Target, SOS mutagenesis protein from Betaproteobacteria: MIQPVPAIQFVGGPLALHITHKLHAGFPSPAADYTADPLDLNQYLVDRVACTFLFDVAGWSMSGAHIVEGDKVVVDRSVSPQPGHIVVAIVNGEFTIKRLRLVNGAYELHPENPDFRPIRFGDGEVLEVFGVVVGVARKML

Starting minibinder: GREEQEKLVQAIFAAFQLLTAAIVDLVKAALKENGYEQPSILATVRKIKDGNTRIVEAKYDLEYIDLNKKDKEIVGKITLEFKLEVKLKN

Modelled complex:
């Protein structure tokens, strides 16, 4: 089994400016004067560096949650998993990404894609939650 | 009947899992108050059905670091194990 590697804290890297005026996806926003603050995306996405792991997403089982093949997900192991979280779990010795649900007193792992089936745990089967997805990063180019 | 008892078991299991999550949060708070922080939790859950017995087990392994040390190495591990057993009649 390959052990995941924690995120490496990068100090002193470049900052991007955060334009505080919101963009509207449907209708255009006025392009008036704006205010901007520095934003470090690592600090935005990573709350606790020593607890955080990056995974590459393969496949499309989470596409309805806007996580698709080629994305990186930011996984924080210090967050206690709760129903409704997207988690990285270990099932049959393999990592998988799914939505954690509590259904009729039992945890289930649900895809966010109707072409995929939920993972349910039968008598004696073990759900093991590695960490909670707290962010997604995608390069568009 | 049995159907009503199974619904009761489901409700009890849901309450149990909420309770165990709350206890984990209290342990995390105690660690922080005493100068520690937990960078990882591994949560493991299993249900067992054995005849008229219904069991849910939850295990939480918390690793923690000492915030007062320069090196942020793991200095300890807390294991919380929870078991709830319901025995049904007939």
């Amino acid at each position: 089994m390959i052990q995941p590697v924690p995120a490496i804290q990068f100090v002193g890297g470049p900052l991007a400016l955060h334009i505080t005026h919101k963009l509207h996806a449907g209708f255009p926003s006025p392009a008036a004067d704006y205010t901007a603050d520095p934003l470090d995306l690592n600090q935005y996405l990573v709350d606790r560096v020593a607890c955080t792991f990056l995974f590459d997403v393969a496949g499309w089982s989470m596409s309805g949650a806007h996580i698709v093949e080629g994305d990186k997900v930011v996984v924080d192991r210090s967050v206690s998993p709760q129903p409704g979280h997207i988690v990285v779990a270990i099932v049959n010795g393999e990592f998988t990404i799914k939505r954690l649900r509590l259904v009729n007193g039992a945890y289930e792992l649900h895809p966010e894609n109707p072409d995929f089936r939920p993972i349910r745990f039968g008598d004696g089967e073990v759900l093991e939650v590695f960490g909670v997805v707290v962010g997604v990063a995608r390069k568009m180019l | 009947g049995r159907e009503e008892q199974e619904k009761l078991v489901q409700a009890i299991f849901a309450a149990f899992q909420l309770l165990t999550a709350a206890i984990v949060d209290l342990v995390k708070a105690a660690l922080k108050e005493n100068g520690y922080e937990q960078p990882s939790i591994l949560a493991t859950v299993r249900k067992i059905k054995d005849g008229n017995t219904r069991i849910v087990e939850a295990k939480y392994d918390l690793e923690y670091i000492d915030l007062n040390k320069k090196d942020k190495e793991i200095v300890g591990k807390i294991t919380l194990e929870f078991k709830l057993e319901v025995k049904l009649k007939n």

All structures and binding outcomes here are computed predictions, untested by experiment.

## Mutant 1

Problem: How do the binder mutations K28L and I41D change affinity for the target?

Solution: They probably lower it sharply. In the starting design, our template, binder Lys28 hydrogen-bonds to target Ser78 and Ser80, while binder Ile41 pairs backbones with target Arg77 and rests against Ser80. The mutant cannot be placed reliably on the target. Burying a charge at position 41 may be costly, but neither mutation is tested alone. Both are dropped.

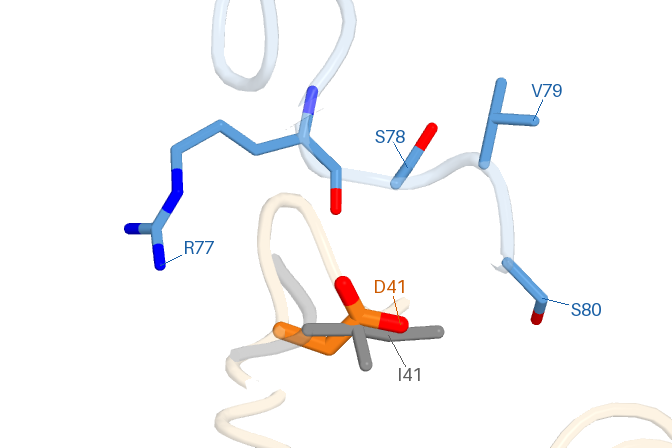
I41D overlaid on the earlier pose near target Arg77 to Ser80, with the old side chain gray, the new one orange and target residues blue. Dashes in these pictures mark polar contacts in a single prediction; the text counts only contacts that most of the models share.

## Mutant 2

Problem: Might the A43L mutant be expected to bind more poorly?

Solution: No; it is predicted to bind far better. On the binder's first strand, Ala43 touches target Pro81 and pairs backbones with target Val129. Leucine keeps both contacts and also packs against Val129, probably filling hydrophobic space that alanine leaves empty. Binder Leu18 also gains contact with target Pro83. This becomes the template.

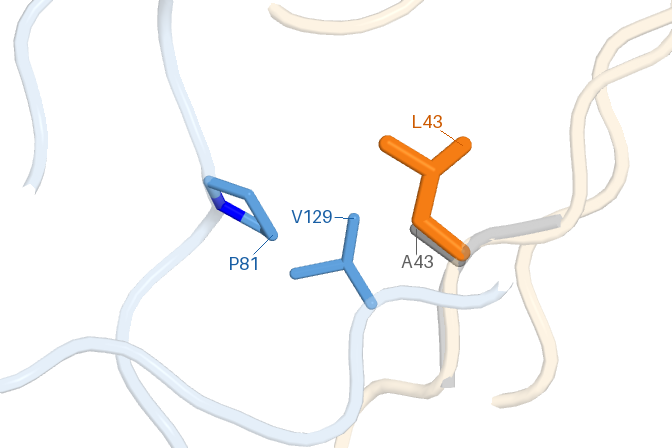
A43L beside target Pro81 and Val129.

## Mutant 3

Problem: Is binding preserved, improved or reduced following I48V?

Solution: It is predicted to be preserved. Binder Ile48 only grazes target Asp123, and valine stays similarly peripheral, so there seems little to lose. The template keeps isoleucine.

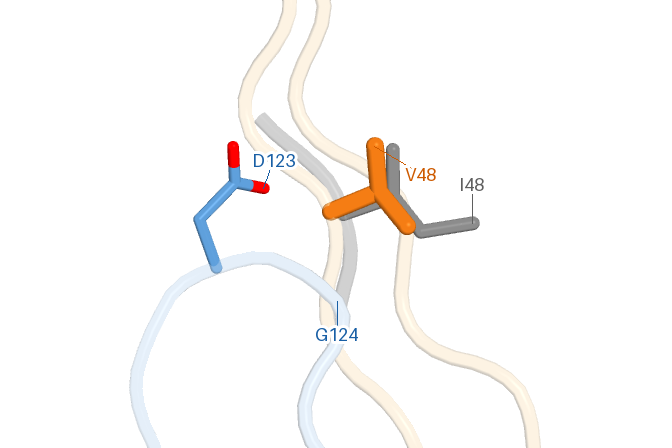
I48V near target Asp123 and Gly124.

## Mutant 4

Problem: Do Q17L and P39V give better affinity than the template has?

Solution: Yes, predicted affinity is better. On the binder's first helix, Leu17 gives up glutamine's hydrogen bond to the target Gly105 backbone but still lies against target Tyr107, whose ring may suit a nonpolar neighbor. On the strand, Val39 meets target Cys51 more lightly than proline does. Either mutation could be responsible, and both enter the template.

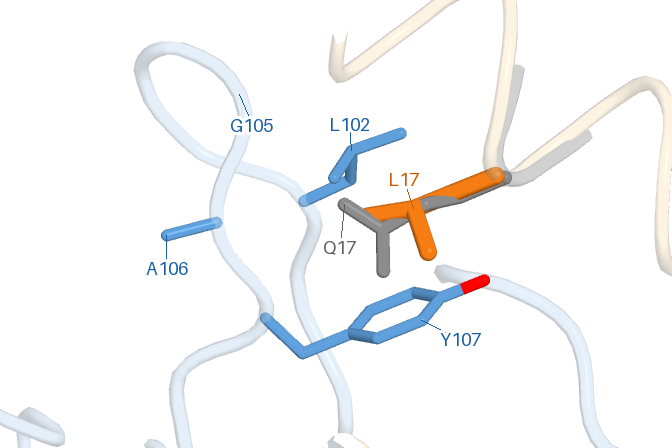
Q17L with target Leu102, Gly105 and Tyr107.

## Mutant 5

Problem: After K28N, how well does this binder bind?

Solution: Probably about as well as before. The shorter asparagine loses lysine's hydrogen bonds to target Ser78 and Ser80, while binder Ser40 gains one to target Arg77. The lost bonds may be offset, or worth little in competition with water. The template stands.

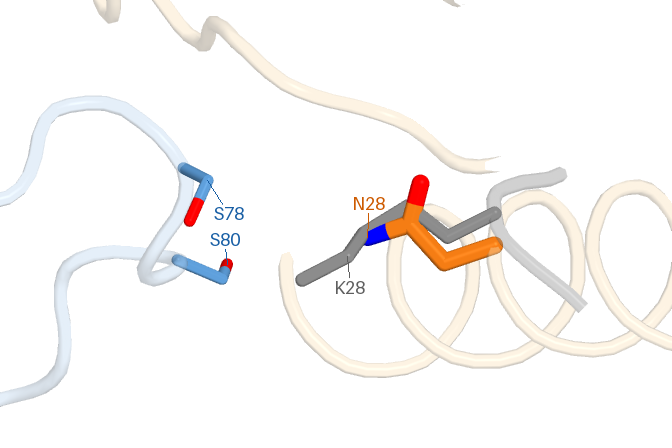
K28N near target Ser78 and Ser80.

## Mutant 6

Problem: Do V45Q and R46K sacrifice binding strength?

Solution: No, predicted strength is preserved. Binder Gln45 keeps valine's contact with target Tyr107 and backbone pairing with Leu127, adding contact with target Ala106 and a hydrogen bond to the Tyr107 backbone. Binder Lys46, like arginine, lies against target Gly124 and Val126. The new bond may only repay the cost of stripping water from glutamine. Neither mutation is kept.

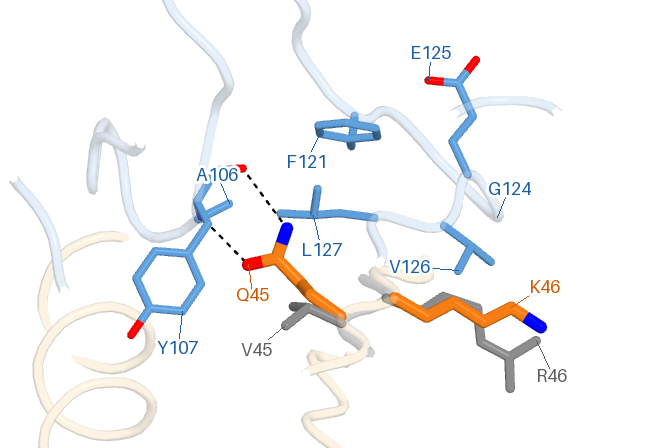
V45Q and R46K with target Ala106, Tyr107 and Gly124 to Leu127.

## Mutant 7

Problem: How do L8I, Q38V and I55T change affinity?

Solution: They probably raise it. Binder positions 8 and 55 make no lasting target contact before or after. Binder Val38 loses glutamine's hydrogen bond to the target Ser78 backbone, while binder Ser40 gains one to target Arg77. These contacts do not clearly explain the gain, though valine's preference for strands might contribute. All three join the template.

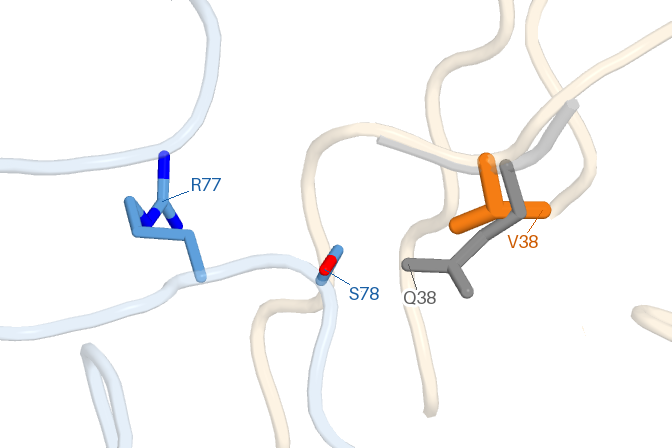
Q38V near target Arg77 and Ser78.

## Mutant 8

Problem: Might the mutant with F13I and L42K bind more poorly?

Solution: Yes, poorer binding is expected. Binder Ile13 touches target Gly105, as phenylalanine does. Binder Leu42 brushes target Arg77, Glu128, Val129 and Phe130, whereas lysine settles against Glu128. Losing either the aromatic ring or leucine's nonpolar cover could matter, but the contacts leave the cause unclear. Both mutations are dropped.

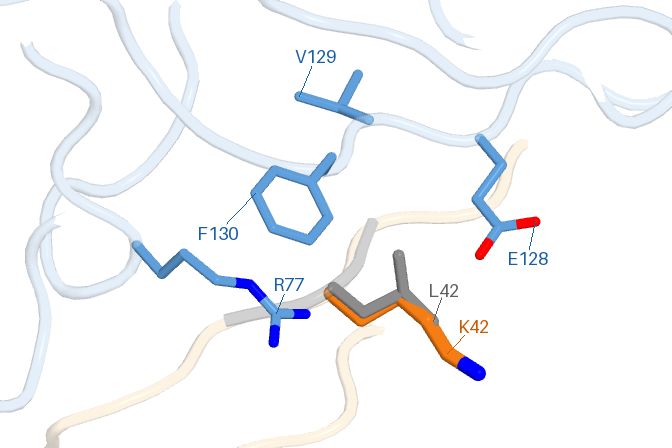
L42K among target Arg77, Glu128, Val129 and Phe130.

## Mutant 9

Problem: Is binding preserved, improved or reduced following L17P?

Solution: It is predicted to be reduced. Proline still meets target Tyr107 and adds Leu102, but binder Ala14 and Leu18 lose their hold on Leu102, and Leu18 also leaves target Pro83. Lacking a backbone amide hydrogen, proline probably distorts the helix. Leucine stays.

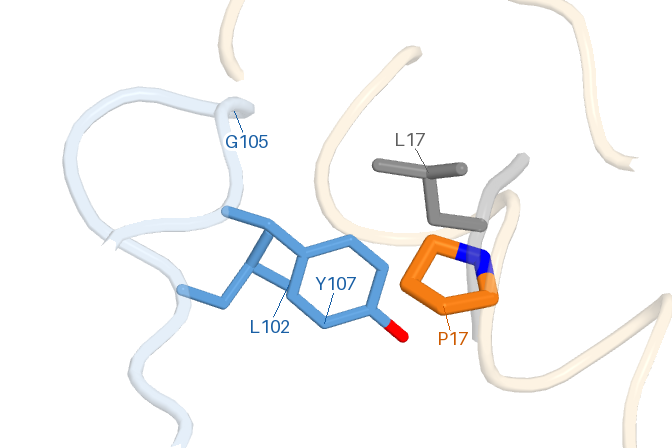
L17P with target Leu102, Gly105 and Tyr107.

## Mutant 10

Problem: Do L17E and R46H give better affinity than the template has?

Solution: No, predicted affinity is far poorer. Binder Glu17 loses leucine's contact with target Tyr107. Binder His46 leaves arginine's partner, target Val126, and turns up near target Arg77, implying a shifted pose. A charge facing the hydrophobic patch is a plausible cause, although histidine may share the blame. The template is unchanged.

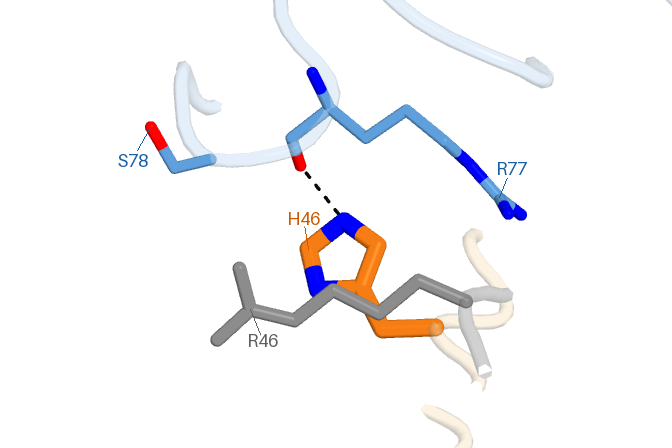
R46H near target Arg77 and Ser78, with the old binder overlaid on the new pose.

## Mutant 11

Problem: After V39N, how well does this binder bind?

Solution: Probably about as well as before. Valine in the current template and asparagine in the mutant both rest against target Cys51, suggesting that this contact needs no strictly nonpolar partner. Valine stays.

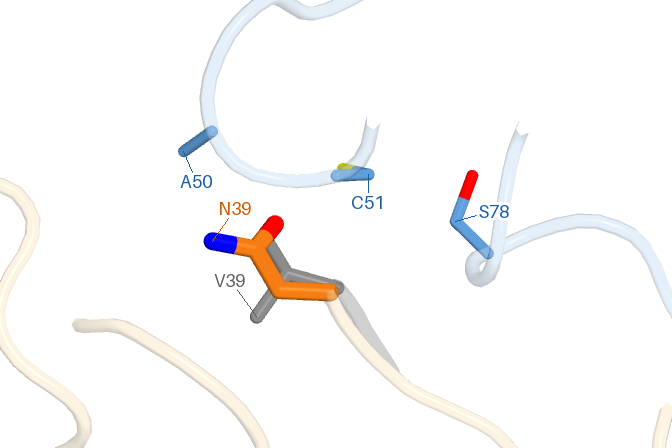
V39N near target Ala50, Cys51 and Ser78.

## Mutant 12

Problem: Does I48Y sacrifice binding strength?

Solution: No, modelled strength holds. Isoleucine skims target Asp123, and even the larger tyrosine only skims Asp123 and Gly124, apparently finding no pocket to fill. The template stands.

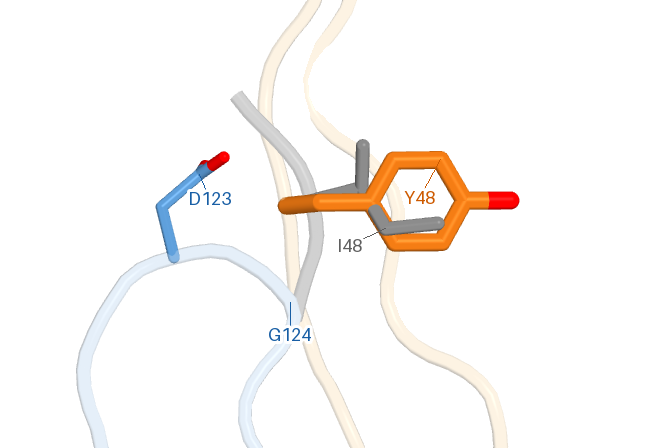
I48Y beside target Asp123 and Gly124.

## Mutant 13

Problem: How do A21S and V39S change affinity?

Solution: They probably leave it unchanged. Binder Ser21 turns alanine's faint contact with target Gln82 into a hydrogen bond, while binder Ser39 loosens valine's contact with target Cys51. The effects may be small or may cancel. Neither mutation is kept.

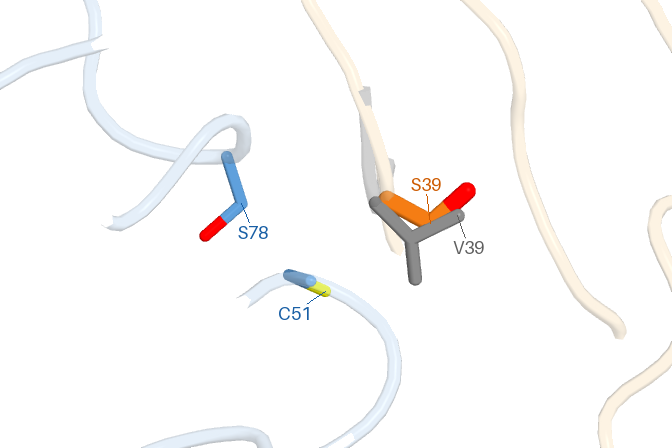
V39S near target Cys51 and Ser78.

## Mutant 14

Problem: Might the Q10S mutant be expected to bind more poorly?

Solution: No; predicted binding is similar. Serine keeps glutamine's contact with target Asn104 and adds a hydrogen bond to its backbone, perhaps merely replacing a bond to water. Glutamine stays.

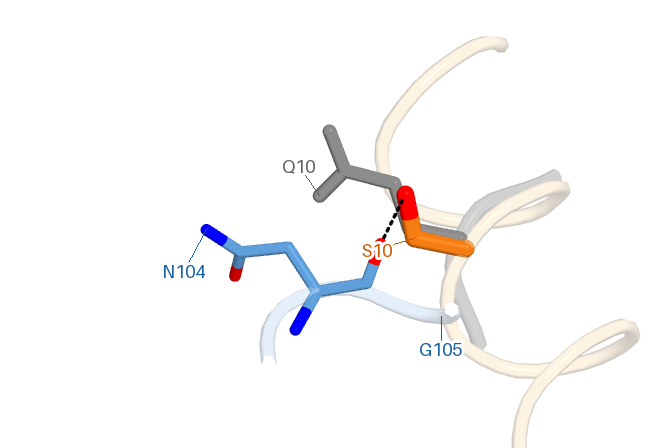
Q10S beside target Asn104 and Gly105.

## Mutant 15

Problem: Is binding preserved, improved or reduced following L43V and T44K?

Solution: Reduced, by prediction. Binder Val43 keeps its backbone pairing and its contact with target Pro81 but loses leucine's packing against target Val129. Binder Lys44 meets target Val126 and Glu128 more closely than threonine does. The earlier alanine comparison points to lost reach at position 43, though lysine's effect is not isolated. Both mutations are dropped.

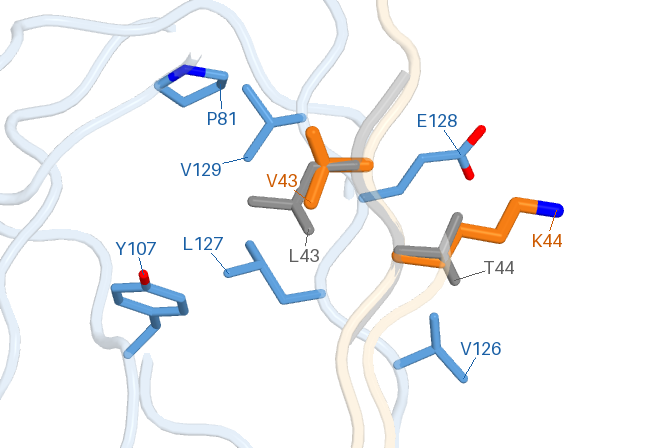
L43V and T44K with target Pro81, Tyr107 and Val126 to Val129.

## Mutant 16

Problem: Do S40W, L43Y and K49N give better affinity than the template has?

Solution: No, poorer affinity is predicted. Binder Trp40 trades serine's hydrogen bond to target Arg77 for one to the target Ala50 backbone, and leans on target Phe53 and Arg77. Binder Tyr43 keeps leucine's contacts and reaches target Tyr107, which binder Val45 loses. Binder Asn49 retains the backbone bond to target Asp123. The bulky rings may crowd the interface, but no single cause is established. None is kept.

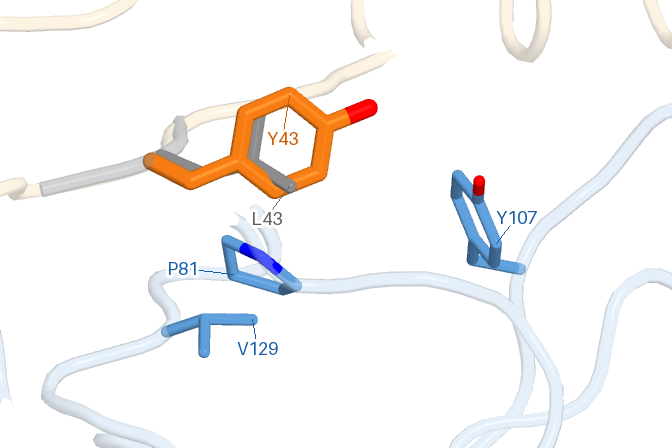
L43Y among target Pro81, Tyr107 and Val129.

## Mutant 17

Problem: After L17F, how well does this binder bind?

Solution: Probably about as well as before. Phenylalanine preserves leucine's contact with target Tyr107 and adds target Leu102. Either side chain appears to cover this patch adequately, and leucine stays.

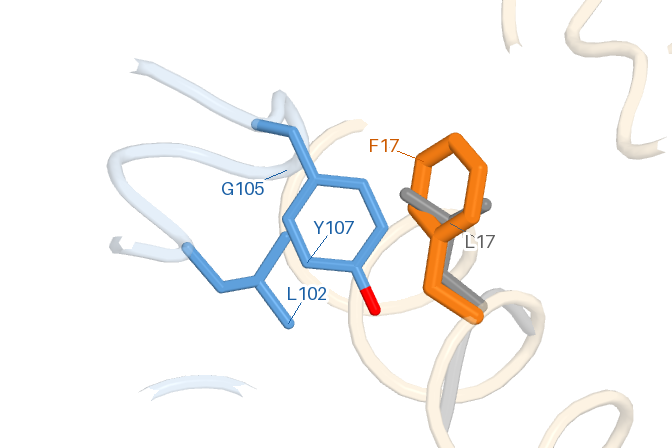
L17F with target Leu102, Gly105 and Tyr107.

## What the predictions favor

The best design is mutant 7, which carries L8I, Q17L, Q38V, P39V, A43L and I55T and is predicted to bind far better than the start.

Its sequence: GREEQEKIVQAIFAAFLLLTAAIVDLVKAALKENGYEVVSILLTVRKIKDGNTRTVEAKYDLEYIDLNKKDKEIVGKITLEFKLEVKLKN

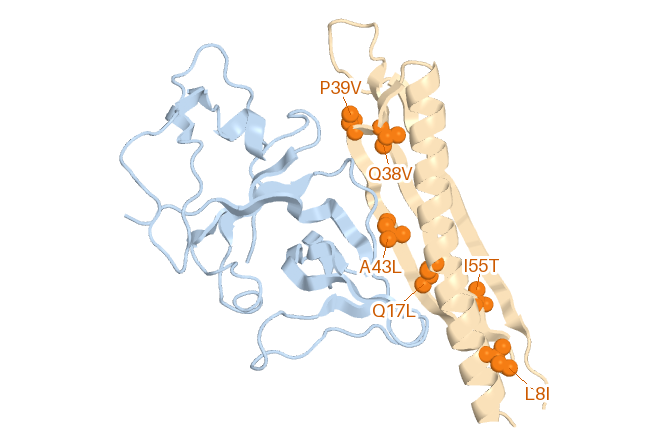
The final complex, with the target pale blue, the binder pale orange and side chains that differ from the start as orange spheres.

The predictions favor a binder strand whose backbone at positions 41, 43, 45 and 47 pairs with target Arg77, Val129, Leu127 and Gly124. The clearest side-chain preference is leucine at 43, reaching target Pro81 and Val129. Alanine fares far worse there, and mutants containing valine or tyrosine also fall behind.

Alongside that strand, they favor an intact helix with leucine or phenylalanine at 17 against target Tyr107, and binder Ala14 and Leu18 against target Leu102. Binder positions 10, 28, 39 and 48 tolerate some variety, and extra hydrogen bonds alone promise little.

Avoid proline at 17. Acidic residues at 17 or 41, and the combination of F13I and L42K, also look unfavorable, although that evidence comes only from paired mutations.